Changing a nanobody against the chemotaxis protein CheW

The target, CheW from Bacillota: MKRIVIFGLGSELYGMDIYELQEIIRMVEITRIPKAPSFIEGVINLRGKVIPIIDLKKKFGIVGDENSSERRIIVANIGEQKAGLIVDHVSEVTTVRDEDIEQPPAVLGLESRFISGLAKLGERIVILLKADEILNAMEKKELKNLSEEETNDEASQNI

The starting binder, a nanobody numbered sequentially along its chain: QVQLQESGGGSVQPGGSLTLSCAASGYTLSNYWMGWFRQAPGKENEGVAAIRWSDGYTTYADSVKGRFTISRDNAKDTVYLRMNSLKPEDTAIYYCASILDSEFNERLVSYWGQGTQVTVSS

Here is the predicted structure of the unmutated complex.
């Protein structure tokens, strides 16, 4: 049994373990950062902490309508950092049984390590993600540097 | 494995008071919101009150503002709903919930409690 949040990117449904999430918030104004990697939209100030924002459609190369009023930011743990993930909409939290999760097709290869499985929920297929695998090691380092540099906060004692 | 256990429900006369408690156990990651929903007979669930763990920020349904107070005890992983000036319209099953979204969205409830009955009648 796994509890997941279901969200949309383009025409497909994705899922992520709720233990990897902190909260889901509305779209807020994003401060753009010069010369940031292309998958970084910028940062937001979430209650005094600077949170880098990642556009998952751009990260995964998904083409779709970017003007939906249903867009949300999923604040998730990625490595030891928090990041906001822009998604097209968020549907629900639900439970998926282990027997309803299939391994991803082998054709996806190594570039899709962030896909942990395919969940069958009635007639729907939900692509399960591992939040910690969305970014590779180099991208996680860039995320960490961006968070520390842009907050003007003193260095975290937990970093 | 997360469990939410409500207590404190019961029957009171109009104008009376009750305090509900919700003890959380098995919690390994904090959702940022804990709160209460209620379901009156023949009605849909409605959000009542919620509190954000990180800073204690609270929000309330208009129908209970000024009468209900939500609070927390982080050391005991417990949330309280103090209900004053109770009305017959407050009669419902009250459910504790942990919630992912900042807008008190029922569909984004991570875990539900079992519910506790509150009855307000003369």

The site on CheW took in helical residues Ile18 and Tyr19, strand residues Arg3, Gln22 to Ile24 and Val90 to Val93, and loop residues Leu21, Arg26 and Arg47. Every structure and binding outcome here was computed, and none was measured. Each design was made from, and compared with, the best one so far, called the parent.

From what the model said, V109I in CDR3 likely diminished binding. Valine had only grazed the target's Arg3 and Val93, while isoleucine made a backbone hydrogen bond to Arg3. That gain does not explain the setback, and valine stayed.

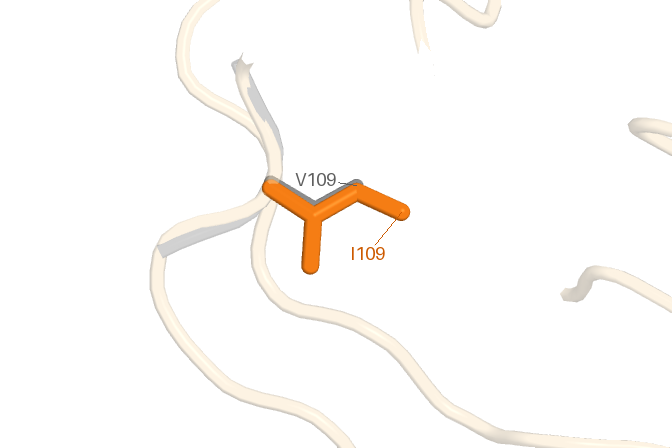
V109I, with the old side chain gray and the new one orange; target residues, blue in these close-ups, are too distant to appear here. Throughout, dashed lines are the polar contacts of just the one model drawn; the text counts only contacts that most of the models share.

Bearing Y111T, also in CDR3, the binder was predicted to hold CheW less strongly. Tyrosine had rested against the target's Arg3 and Ile18 and hydrogen bonded to Tyr19, whereas threonine just brushed Arg3. It kept a hydroxyl but probably lacked the ring's reach and surface.

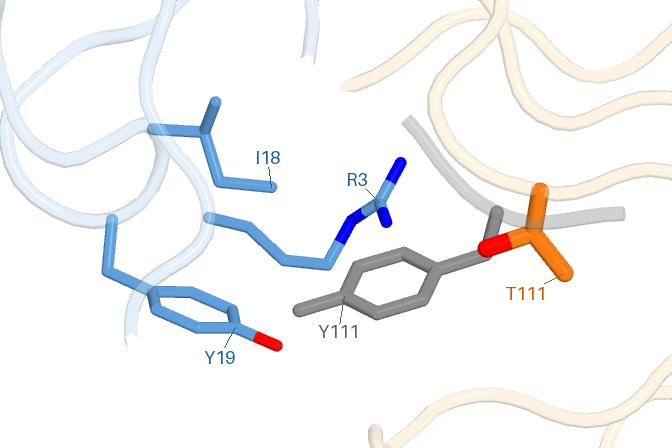
Y111T with the target's Arg3, Ile18 and Tyr19.

For the D55Y variant, in CDR2, computed binding was about on par with the parent's. A glancing contact with the target's Arg47 became an equally faint one with Lys49. Elsewhere, the binder's Trp33 gained a hydrogen bond to Glu23 and its Tyr57 settled against Arg47, but its Tyr32 left Gln22. These shifts may have cancelled out, and the change was not kept.

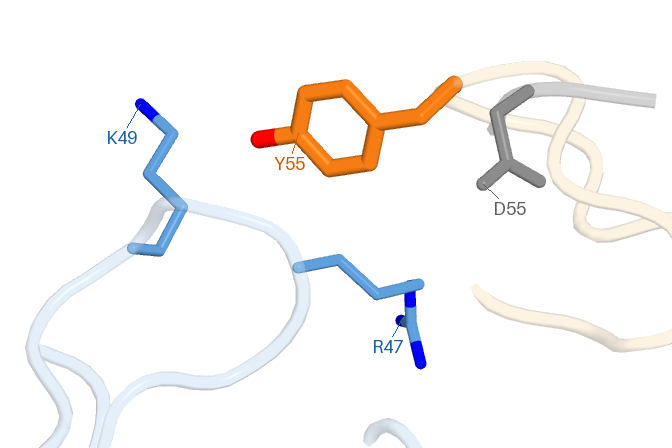
D55Y with the target's Arg47 and Lys49.

S110K, in CDR3, likely enhanced binding according to the model. Serine had offered just a backbone hydrogen bond to the target's Arg3. Lysine kept that, lay against Ile18 and hydrogen bonded to the backbone of Ile18 and Leu21. Its long hydrocarbon stem can cover a nonpolar surface while its amine reaches backbone carbonyls, which plausibly explains the gain. This became the parent.

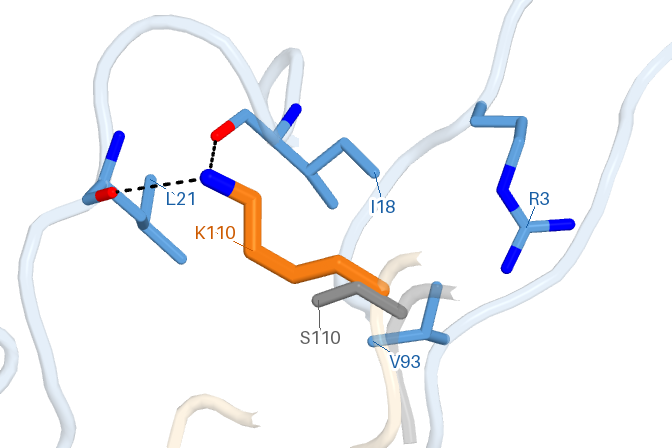
S110K with the target's Arg3, Ile18, Leu21 and Val93.

With W33F in CDR1 and Y111V together, the binder was expected to bind far less strongly. Trp33 had lightly touched the target's Glu23 and Tyr111 had leaned on Ile18, but neither replacement held a steady contact. The binder's Tyr32 also lost Gln22, Leu100 lost Leu21, and Lys110 lost its bond to Ile18, though it picked up packing against Tyr19. The result echoed Y111T, but the blame could not be divided between the changes.

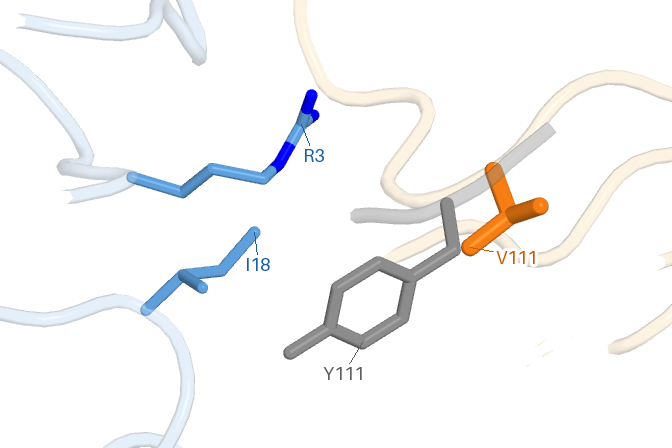
Y111V with the target's Arg3 and Ile18.

The variant with L100W and D101L, both in CDR3, had far weaker predicted binding than the parent. Leu100 had nestled against the target's Leu21 and Ile24, with a backbone-to-backbone hydrogen bond to Ile24, which Asp101 barely reached. The model could not place the new binder reliably. Tryptophan may have been too bulky for that spot, although D101L could also have contributed.

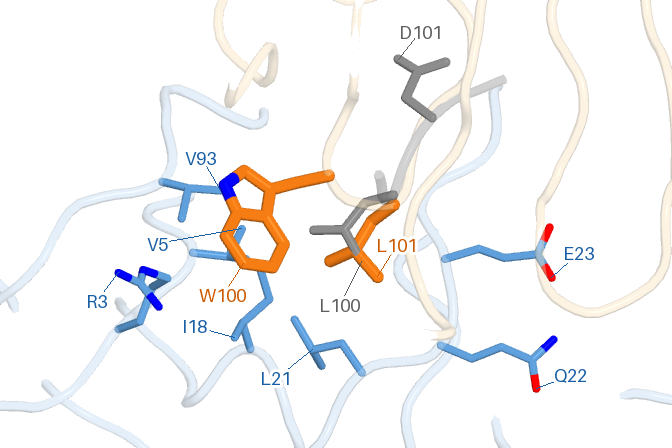
L100W and D101L with the target's Arg3, Val5, Ile18, Leu21, Gln22, Glu23 and Val93.

In the model, R52L in CDR2 likely had little effect on binding. Arginine had packed against the target's Arg47 despite their like charges, and leucine kept the packing without the repulsion. The binder's Trp33 and Tyr57 gained packing on Glu23 and Arg47 respectively, while Tyr32 lost Gln22. Removing the charge brought no clear benefit, so arginine stayed.

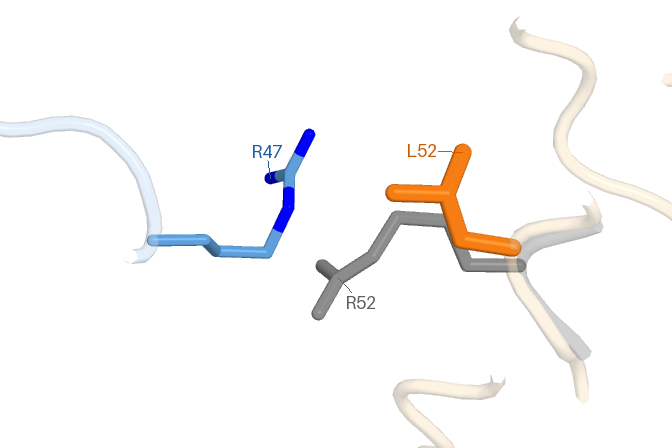
R52L with the target's Arg47.

Carrying Y111R, the binder was computed to bind less strongly. Tyrosine's packing against the target's Ile18 gave way to a positive charge near Arg3. The binder's Asn31 also lost Gln22, and Lys110 lost its bond to Ile18. Length alone apparently could not replace the ring, and repulsion probably added to the cost.

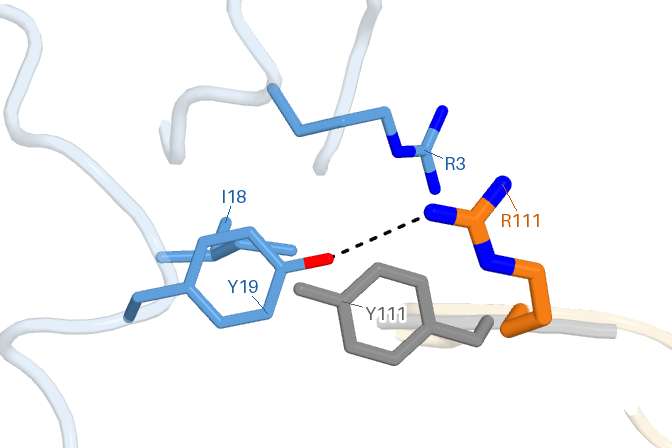
Y111R with the target's Arg3, Ile18 and Tyr19.

For the Y32F variant, in CDR1, predicted binding was stronger than the parent's. Tyrosine had packed against the target's Gln22, and phenylalanine extended that to Glu23 and Arg47. The ring seemed to settle more broadly against the hydrocarbon parts of these polar side chains. The new parent carried S110K and Y32F.

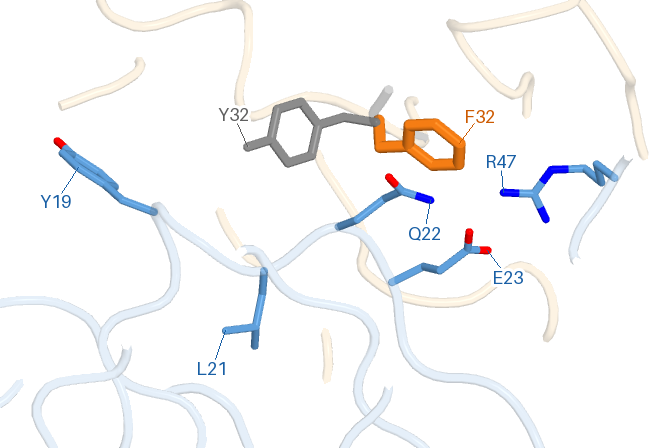
Y32F with the target's Tyr19, Leu21, Gln22, Glu23 and Arg47.

Going by the model, F32V likely diminished binding. Valine maintained none of the ring's contacts with the target's Gln22, Glu23 and Arg47. Being hydrophobic was evidently not enough, presumably because valine was too short to span the gap.

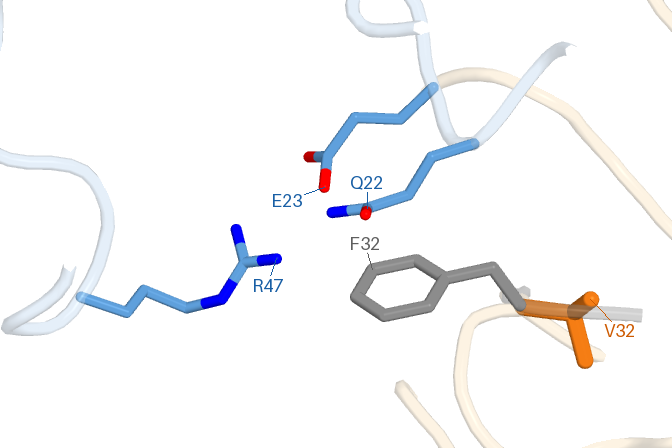
F32V with the target's Gln22, Glu23 and Arg47.

With R52N, the binder was predicted to bind less strongly. Arginine's packing against the target's Arg47 dwindled to faint contacts with Arg47 and Glu23. The binder's Asp55 gained a salt bridge to Arg47, Tyr57 packed there too, and Tyr111 hydrogen bonded to Tyr19. However, Val109 and Lys110 lost hydrogen bonds to Arg3 and Leu21 respectively. Since leucine had been tolerated in an earlier parent, packing at position 52 may have mattered more than charge.

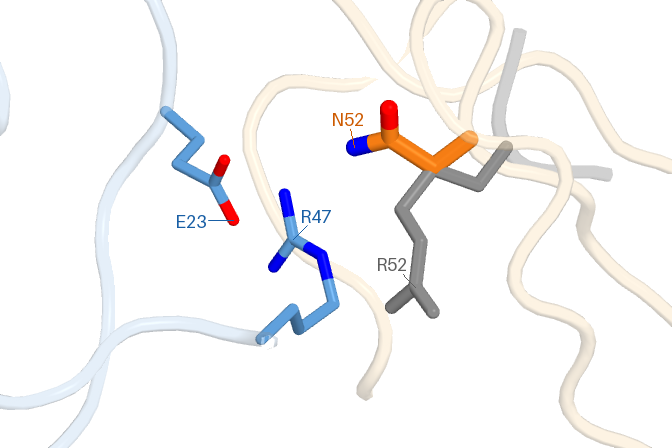
R52N with the target's Glu23 and Arg47.

The variant pairing S30W in CDR1 with R52Q also had weaker computed binding than the parent. Neither serine nor tryptophan at position 30 touched CheW steadily, and glutamine only skimmed the target's Gln22, Glu23 and Arg47. The binder's Asp55 and Tyr57 again engaged Arg47, and Tyr111 met Arg3, but Phe32 left Gln22 and the same Val109 and Lys110 bonds disappeared. This resembled R52N, though the tryptophan's share was unknown.

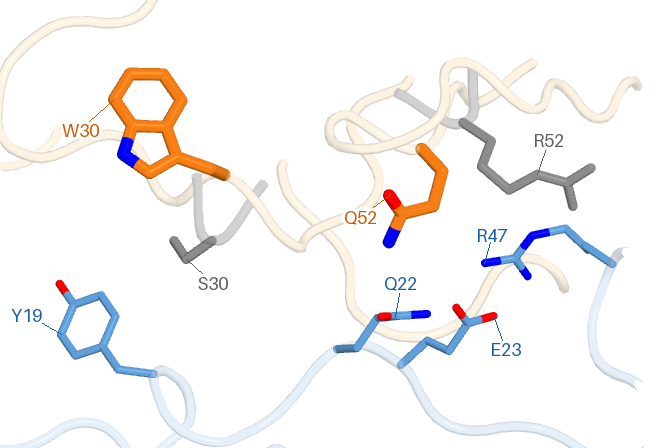
R52Q and S30W with the target's Tyr19, Gln22, Glu23 and Arg47.

The model indicated that F32Y and Y111F together likely enhanced binding. The restored Tyr32 packed against the target's Gln22 and Glu23 and now hydrogen bonded to Arg47. Phe111 covered Arg3, Ile18 and Tyr19, where tyrosine in the parent had covered just Ile18. The binder's Val2 and Ser30 also closed in on Tyr19, Val2 adding a backbone hydrogen bond. This design became the parent. It differed from the earlier S110K design only by Y111F, which suggests that dropping that hydroxyl let the ring sit better.

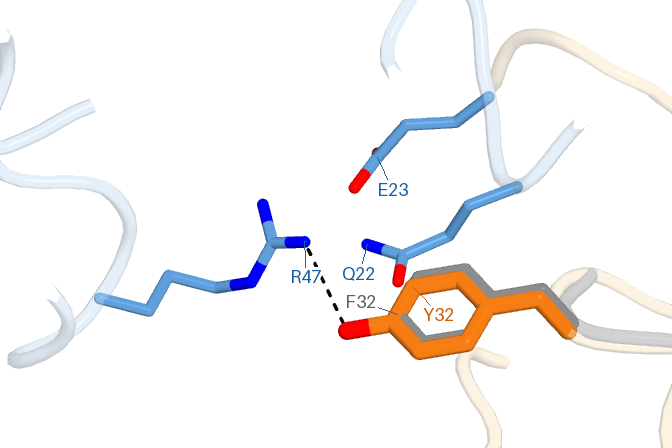
F32Y with the target's Gln22, Glu23 and Arg47.

Bearing S30F, the binder was expected to bind less strongly. Serine had sat against the target's Tyr19, but phenylalanine found no lasting contact. Hydrogen bonds from the binder's Val2 to Tyr19, Trp33 to Glu23 and Lys110 to Ile18 were lost as well. The larger side chain may have nudged the binder out of position.

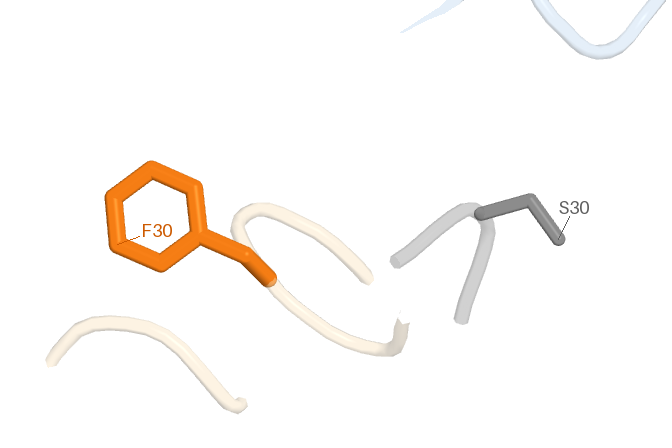
S30F, with the old binder laid onto the new pose and no target residue near enough to draw.

For the variant with S30M and V109E, predicted binding was far weaker than the parent's. Ser30 had touched the target's Tyr19 and Val109 had made a backbone hydrogen bond to Arg3, but no trustworthy arrangement emerged for the new complex. Extra bulk at 30, a charge at 109, or both could have been responsible.

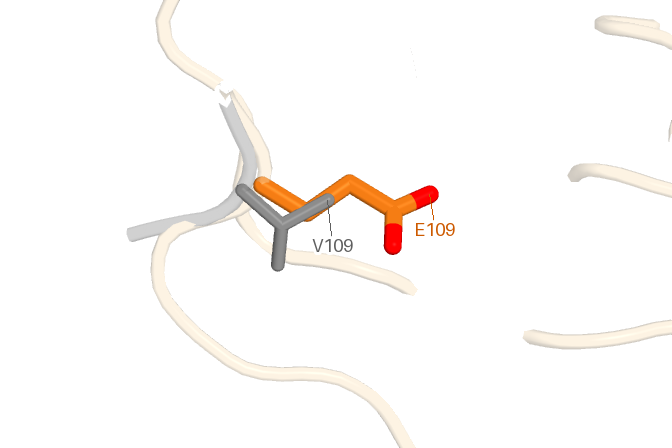
V109E, with no target residue near enough to draw.

The best design overall carried just S110K and Y111F relative to the start. It had a confidently modelled interface and far stronger predicted binding than the starting nanobody.

Its sequence: QVQLQESGGGSVQPGGSLTLSCAASGYTLSNYWMGWFRQAPGKENEGVAAIRWSDGYTTYADSVKGRFTISRDNAKDTVYLRMNSLKPEDTAIYYCASILDSEFNERLVKFWGQGTQVTVSS

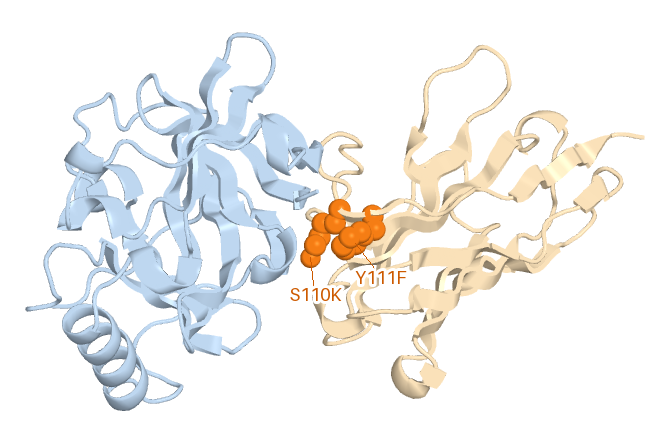
The final complex, with CheW pale blue, the binder pale orange and side chains that differ from the start as orange spheres.

For this site, the predictions favored a binder anchored through CDR3, with lysine at 110 reaching the backbone of the target's Ile18 and Leu21, and phenylalanine at 111 against Arg3, Ile18 and Tyr19. The binder's Leu100 and Leu108 covered the target's Ile24, its Glu103 paired with Arg26, and backbone hydrogen bonds tied CDR3 to Arg3, Ile24 and Val93, although most of those supporting positions were never varied alone. Outside CDR3, the binder's N-terminus and CDR1 gathered around the target's Tyr19. The model preferred an aromatic ring at binder position 32, facing Gln22, Glu23 and Arg47, and a side chain at 52 able to pack against Arg47, such as arginine or leucine. It disfavored small or positively charged residues at 111, valine at 32, asparagine at 52, bulk at 30, replacing Val109, and the combination of L100W with D101L.